Swapping side chains on a carrier-domain minibinder, one step at a time

The surface this binder covers is a mostly helical patch with a greasy middle, a rim of small serines and glycine, and a few charged residues at its edges. It belongs to a carrier domain-containing protein from an unclassified Azospirillum. Carrier domains typically ferry chemical cargo on a flexible arm attached to a conserved serine.

Target sequence: MAVIRQVEAAIRTALFDPDILVDEQTTAADVDGWDSLSHVRIILEIEKRLGISIDGSEASYVKTVGELVDLIGRILSRSGKVIQR

The binder is a 93-residue helical minibinder.

Starting binder: HNKKNKEKKEELLKIVEQIIEVLKEIIKEVSDEKLKEKFKNLLNLFEPFRDKVKKDEDMDASLEAIIEALRKIGPDQHKLLFLLLEFFRILQQ

A model of the two together, with the target as the first chain:
Amino acid sequence: MAVIRQVEAAIRTALFDPDILVDEQTTAADVDGWDSLSHVRIILEIEKRLGISIDGSEASYVKTVGELVDLIGRILSRSGKVIQR
Amino acid sequence: HNKKNKEKKEELLKIVEQIIEVLKEIIKEVSDEKLKEKFKNLLNLFEPFRDKVKKDEDMDASLEAIIEALRKIGPDQHKLLFLLLEFFRILQQ
């Protein structure tokens, strides 16, 4: 499954909203319920689903879902995993 | 054995102290009074939470209040978000 679809699934899980759709330009402001609590939950859910650790300092530079996807891709590449964007 | 609980308690107290200090910094820097009040409210929730952790008291109600307050704060304070990630990672242990 492409990384952006896994991020979308994590957002849906963390916000309890199966209808959320995201694209690379989506920001937290575009998504109802994306606040400080759900931000933490989204990151933790991504970590669980993908078996990775996301450093909070790395995450601080992302402003869009696309940037989050790029960060995740870099982390997966460092672990030797095959990436499908 | 209480060794693992002591280590978790010490880690949690360290993170909570850092959260409290970052909140004090945010409150000084933010000029929007409505946003400042949200951070003041959050600070006033973390201080009694810290006390409950120190005393090994039931912190469930205090944690619920923190959780509700976090839902009112956007995810743009990067230092705070970093510490919140660590805070919740410890609680899930």

Every structure here is modelled, and every verdict on binding is computed from such models, not measured in a lab.

In the starting model, the binder works through helix 3, helix 4 and the loop between them. On helix 3, I67, L70 and R71 lie against the target's L37. In the loop, I73 and G74 hydrogen-bond S36 through their backbones, while P75 sits against A28, D35 and H39. Along helix 4, H78 meets S60, L81 covers S36 and H39, F82 rests on G56, L85 fills in beside I43 and L44, and F88 touches L37 and V40. R89 pairs its positive charge with E47 and also hydrogen-bonds the backbone of I54. Each step below is compared with the incumbent, the best design so far.

Does R71Y + L85I help or hurt? R71 on helix 3 touches the target's D35 and L37, and L85 on helix 4 touches I43 and L44.
Result: Hurts. The pair is predicted to bind worse, so the incumbent stays. Y71 keeps L37 but leaves D35, while I85 now meets V40, I43 and G56. Tyrosine's bulk may suit this spot poorly, though the two swaps can't be separated here.

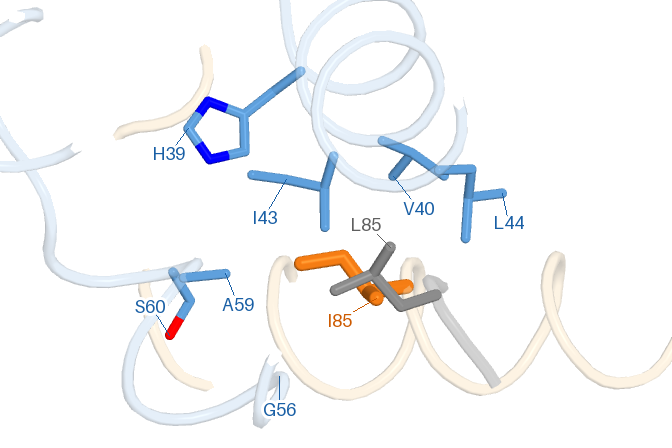
Close-up of L85I, with the old side chain in gray, the new one in orange and target residues including V40, I43 and G56 in blue. These views use one predicted model apiece and draw its polar contacts as dashes; the discussion ignores those that don't recur across predictions.

Does the binder bind the target better with I73T + L84V? I73 sits in the loop, against S36 and hydrogen-bonded to it by backbone. L84, on helix 4, only grazes S36 and V40.
Result: No, far worse, by prediction. The incumbent stays. The model no longer places either residue reliably, so there are no new contacts to read. Threonine is more polar than isoleucine and valine is smaller than leucine, so lost greasy surface may contribute.

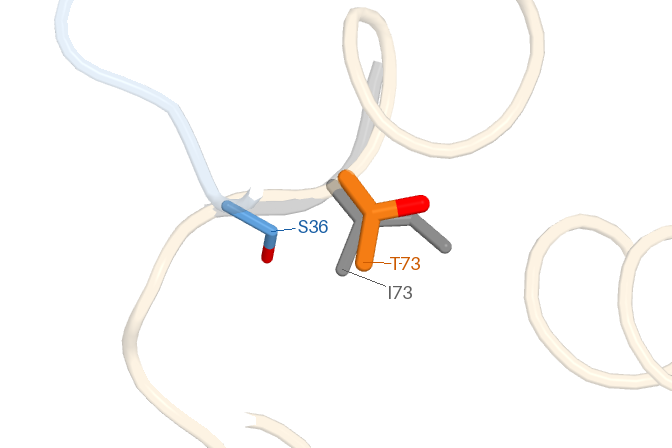
Close-up of I73T beside the target's S36.

How should R71M + L84N be ranked against the incumbent in binding the target? R71 touches D35 and L37; L84 has only light contact with S36 and V40.
Result: Far below it, in the model's estimate, and the incumbent stays. Neither new side chain gets a trustworthy position. Asparagine puts a polar group near greasy V40, which may be part of the trouble, but the swaps came together.

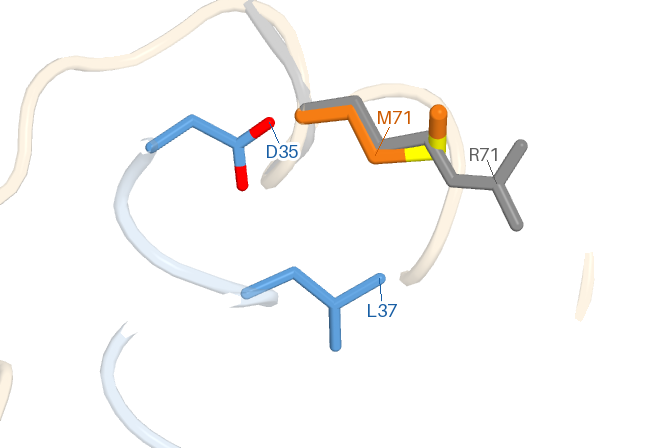
Close-up of R71M, with the target's D35 and L37.

Does R71S + H78P help or hurt? R71 again starts against D35 and L37. H78, near the start of helix 4, touches S60 and hydrogen-bonds its backbone.
Result: Helps. The pair is predicted to bind better and becomes the incumbent. S71 now just skims D35 and L37, P78 moves to Y61, and F82 adds S57 to its contacts, while I73 loses its side-chain packing on S36. Proline's nonpolar ring may suit aromatic Y61, but neither swap can claim the gain alone.

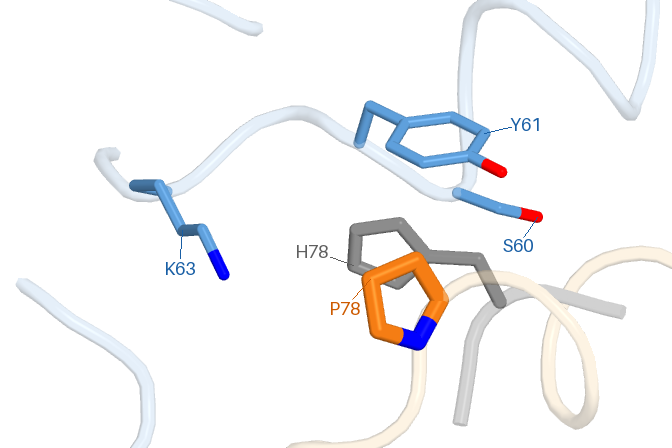
Close-up of H78P, with the target's S60, Y61 and K63.

Does the binder bind the target better with E10A? E10 is on helix 1 and has no lasting contact with the target.
Result: No, about the same, as predicted binding goes. The incumbent stays. A10 has no lasting contact either, so removing this charge probably changes little at the interface.

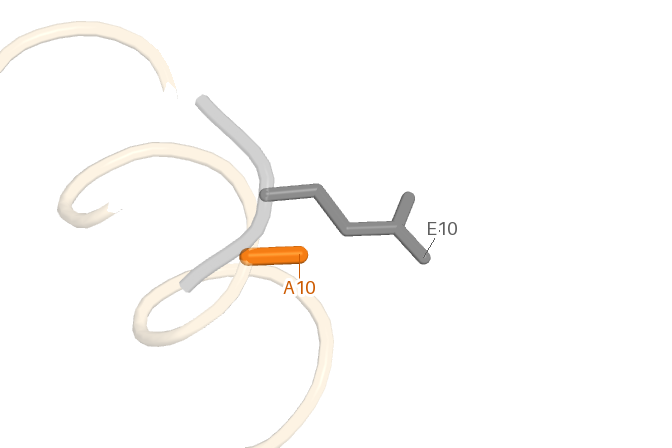
Close-up of E10A, where no target residue is close enough to be drawn.

How should L81S be ranked against the incumbent in binding the target? L81 sits on helix 4, covering S36 and H39.
Result: Below it, on predicted binding; the incumbent stays. S81 keeps no stable hold on the target, although L70 picks up S36. Serine is probably too small and polar to replace leucine's greasy cover.

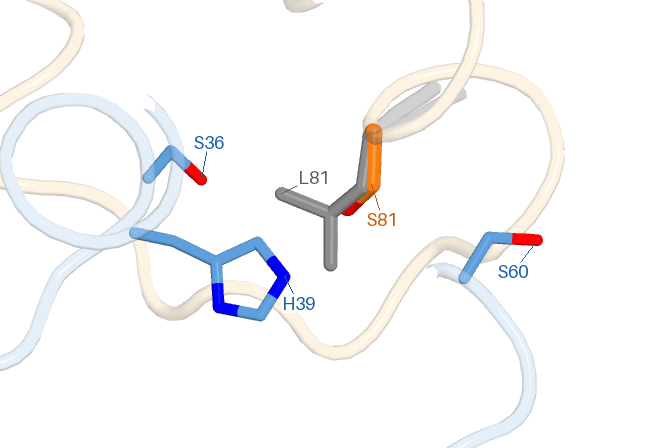
Close-up of L81S, with the target's S36, H39 and S60.

Does N41D help or hurt? N41 is on helix 2, away from the target, with no consistent contact.
Result: Neither. Predicted binding is about the same, and the incumbent stays. D41 finds nothing to touch either, so the added negative charge probably sits too far away to matter.

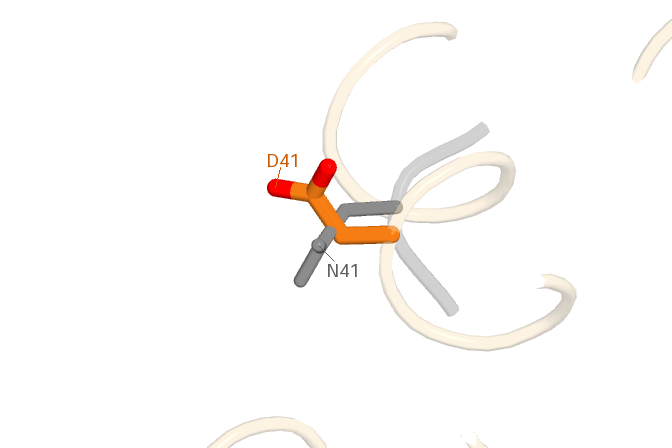
Close-up of N41D, where no target residue is close enough to be drawn.

Does the binder bind the target better with S71Y + P78I? S71 brushes D35 and L37 from helix 3, and P78 rests on Y61 from helix 4.
Result: No, far worse, according to the model. The incumbent stays. Both new side chains are left without a dependable placement, so the contacts can't explain the drop. Both are larger than what they replace, and crowding is one possibility.

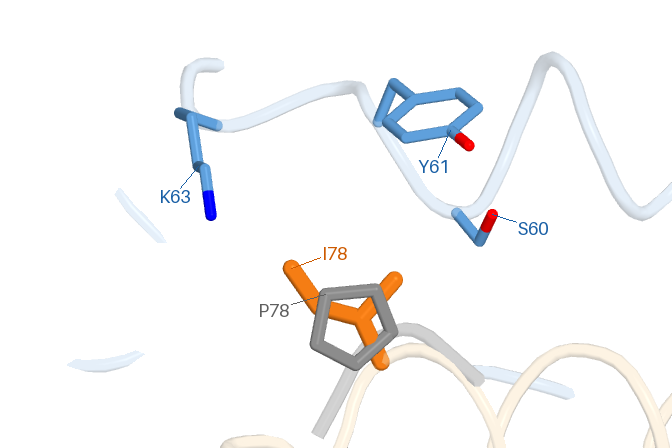
Close-up of P78I, with the target's S60, Y61 and K63.

How should L70Y be ranked against the incumbent in binding the target? L70 lies on helix 3, directly against L37.
Result: Far below it, by prediction, and the incumbent stays. The model can't position Y70 with confidence. Tyrosine is bulkier than leucine and carries a polar hydroxyl, a likely poor match for a spot that leucine fills with plain greasy contact.

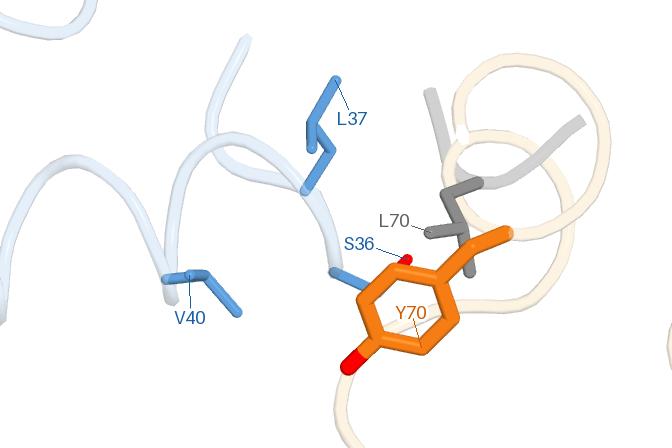
Close-up of L70Y, with the target's S36, L37 and V40.

Does S71Y help or hurt? This time the swap comes alone. S71 makes only faint contact with D35 and L37.
Result: Hurts, and by a lot, in predicted binding. The incumbent stays. Y71 does rest on L37, yet I67 loses its own contact with L37 and P75 loses A28. The large ring probably displaces neighbors that were already doing useful work.

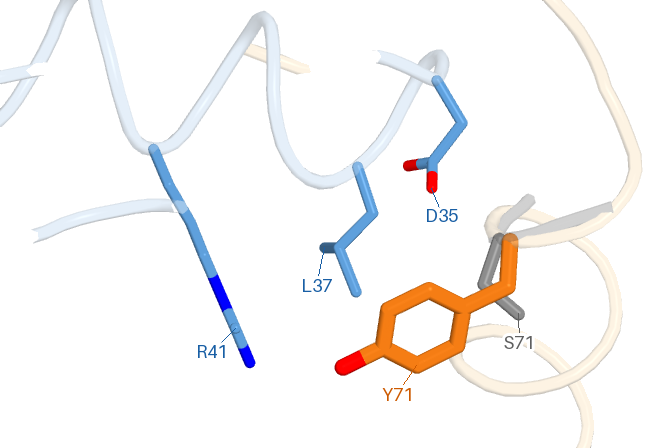
Close-up of S71Y, with the target's D35, L37 and R41.

Does the binder bind the target better with L70R? L70 is the helix 3 leucine that presses on L37.
Result: No, far worse, the model predicts. The incumbent stays. R70 has no settled position. A long, charged side chain is a likely mismatch for greasy L37.

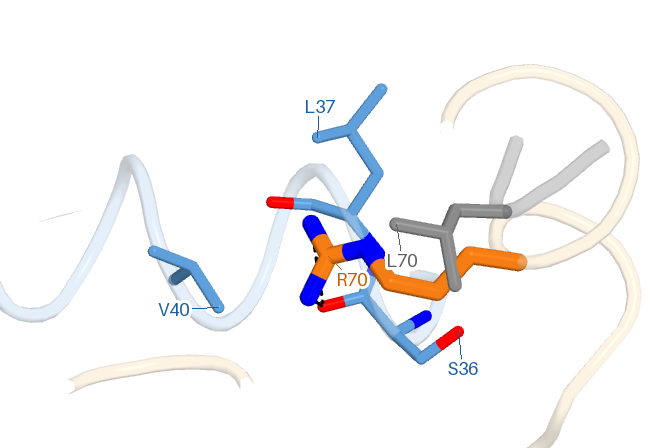
Close-up of L70R, with the target's S36, L37 and V40.

How should F82A be ranked against the incumbent in binding the target? F82 is on helix 4, its ring against G56 and S57.
Result: Above it, in predicted binding, so this version becomes the incumbent. A82 still touches G56, lets go of S57, and gains a hydrogen bond from its own backbone to S60. The smaller side chain may leave room for the helix to sit closer there.

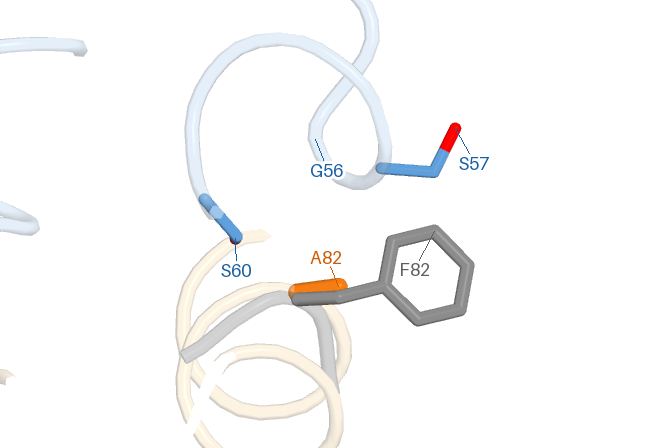
Close-up of F82A, with the target's G56, S57 and S60.

Does S71Y + L85F help or hurt? In this incumbent, S71 touches L37, and L85 packs beside I43 and L44.
Result: Hurts, with a large predicted loss, and the incumbent stays. Neither aromatic side chain is placed with any certainty. S71Y already did badly alone, so it may account for much of this; L85F remains untested by itself.

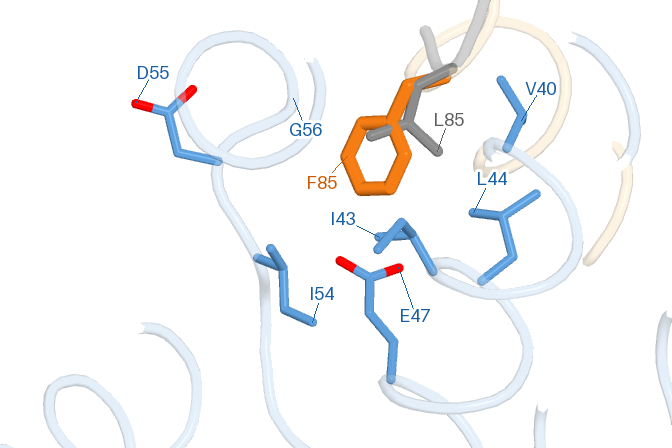
Close-up of L85F, with target residues including V40, I43, L44 and G56.

Does the binder bind the target better with L84V + R89E? L84 barely reaches S36 and V40. R89, farther along helix 4, holds a salt bridge with E47 and hydrogen-bonds the backbone of I54.
Result: No, far worse, in the computed ranking. The incumbent stays. V84 touches V40, but E89 now puts a negative charge near negative E47, and F88 loses L37. Repulsion between like charges is the likeliest contributor, though the swaps weren't separated.

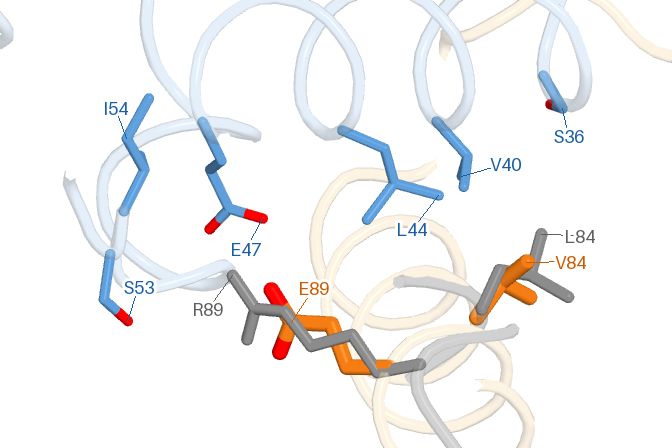
Close-up of R89E and L84V, with target residues including V40, E47 and I54.

How should L81I be ranked against the incumbent in binding the target? L81 covers S36 and H39.
Result: Below it, as the model predicts, so the incumbent stays. I81 keeps both contacts and adds S60, but A82 loses its backbone hydrogen bond to S60. Isoleucine is as greasy as leucine but shaped differently, and that shape may disturb the fit.

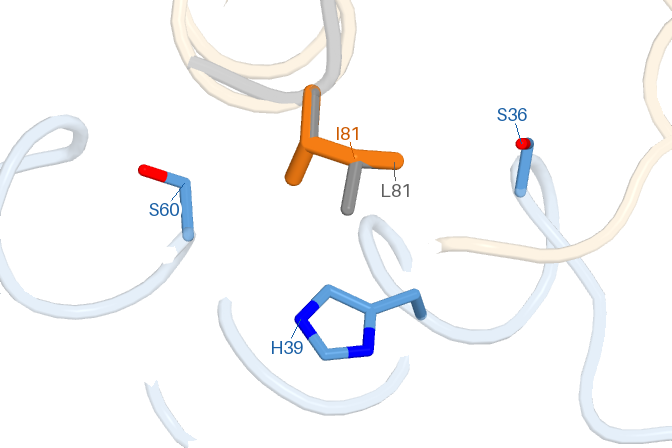
Close-up of L81I, with the target's S36, H39 and S60.

Does L70Y help or hurt? The swap returns, now with A82 in the background. L70 still rests on L37.
Result: Hurts, again by a wide predicted margin. The incumbent stays. Y70 touches S36 and L37 and gains a backbone hydrogen bond to S36, but P75 loses W34, D35 and H39. The bulkier side chain probably costs the neighboring loop more than it gains.

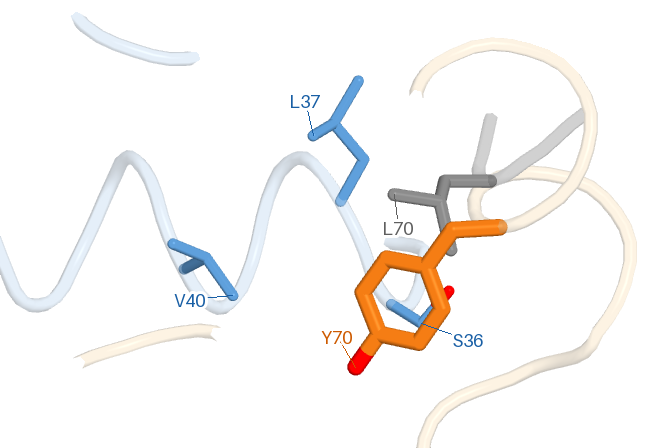
Close-up of L70Y, with the target's S36, L37 and V40.

Does the binder bind the target better with L81K + L85M? L81 covers S36 and H39, and L85 sits by I43 and L44.
Result: No, far worse, by the model's reckoning. The incumbent stays. Neither residue has a believable position. Lysine's charge is a likely poor replacement for leucine's greasy contact, but L85M can't be judged separately.

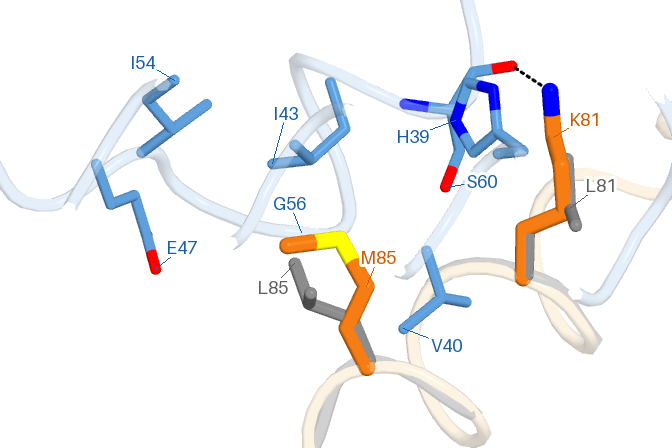
Close-up of L85M and L81K, with target residues including H39, I43, E47 and S60.

How should I67E + L85I be ranked against the incumbent in binding the target? I67 touches L37 from helix 3, and L85 meets I43 and L44 from helix 4.
Result: Above it, in predicted binding, and the pair becomes the incumbent. E67 stays against L37, I85 reaches V40, I43 and G56, and L81 adds S60, while P75 gives up W34. I85 keeps greasy contact with V40 and I43, which may help; the contacts don't show what glutamate adds.

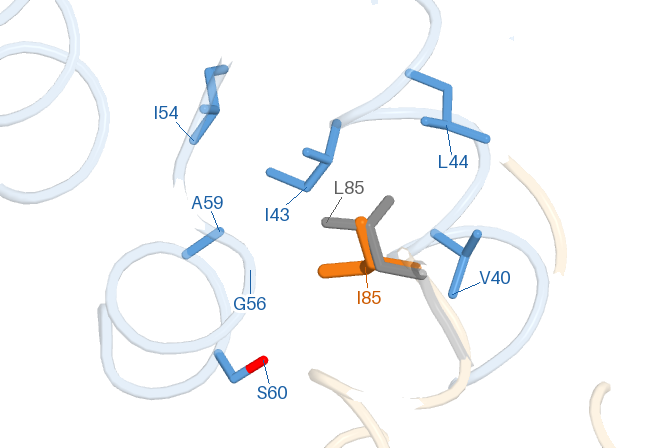
Close-up of L85I, with target residues including V40, I43, L44 and G56.

Does L81A help or hurt? L81 now covers S36, H39 and S60.
Result: Hurts. Binding is predicted to be worse, and the incumbent stays. A81 only just reaches H39 and S60. A82 regains G56, but I85 loses it. Alanine is probably too short to fill leucine's place.

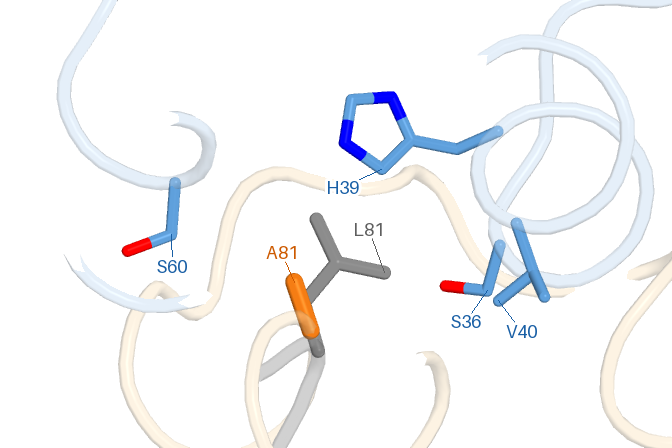
Close-up of L81A, with the target's S36, H39, V40 and S60.

The last incumbent is therefore the overall best. It carries I67E, R71S, H78P, F82A and L85I, and is predicted to bind far better than the starting design.

Final binder: HNKKNKEKKEELLKIVEQIIEVLKEIIKEVSDEKLKEKFKNLLNLFEPFRDKVKKDEDMDASLEAIEEALSKIGPDQPKLLALLIEFFRILQQ

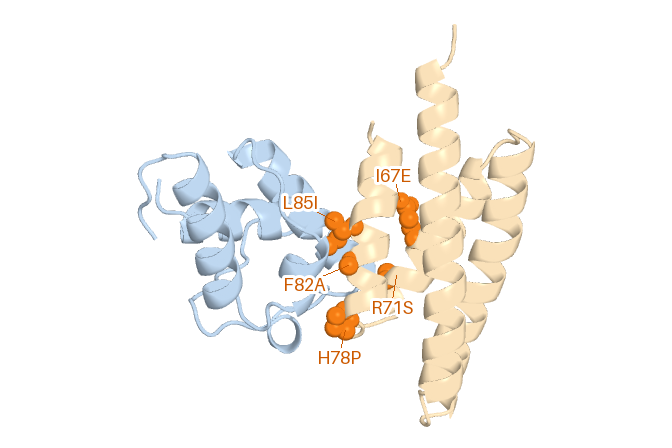
The whole final complex, with the target in pale blue, the binder in pale orange and the side chains that differ from the start as orange spheres.

What does this target want from a binder? The predictions favor a greasy core facing L37, V40 and I43. Leucine at 70 is the clearest case, since tyrosine and arginine there both bring large predicted losses. Leucine at 81 also looks hard to replace: serine, alanine and even isoleucine all rank worse alone, and lysine does so in a pair. F88 covers L37 and V40 in the final model but was never swapped.

Around that core, small can be better. Alanine at 82 wins by itself, next to G56 and S60. Serine at 71 arrives with proline at 78, so their shares are unknown, but tyrosine at 71 is costly even alone. Isoleucine at 85 appears in one losing pair and one winning pair, which makes it acceptable in the right setting, not a proven gain. Glutamate at 67 shares that same winning pair, and its own effect is open.

At the edges, the predictions favor keeping the loop backbone bonded to S36 through I73 and G74, with P75 beside A28, D35 and H39. They also favor a positive charge at 89 to meet E47; a negative one there is best avoided, though it was tested only alongside L84V. Changes at 73 and 84 came only in losing pairs, so caution is wiser than a firm rule. On helices 1 and 2, the two positions tested, 10 and 41, make no contact and hardly affect the prediction.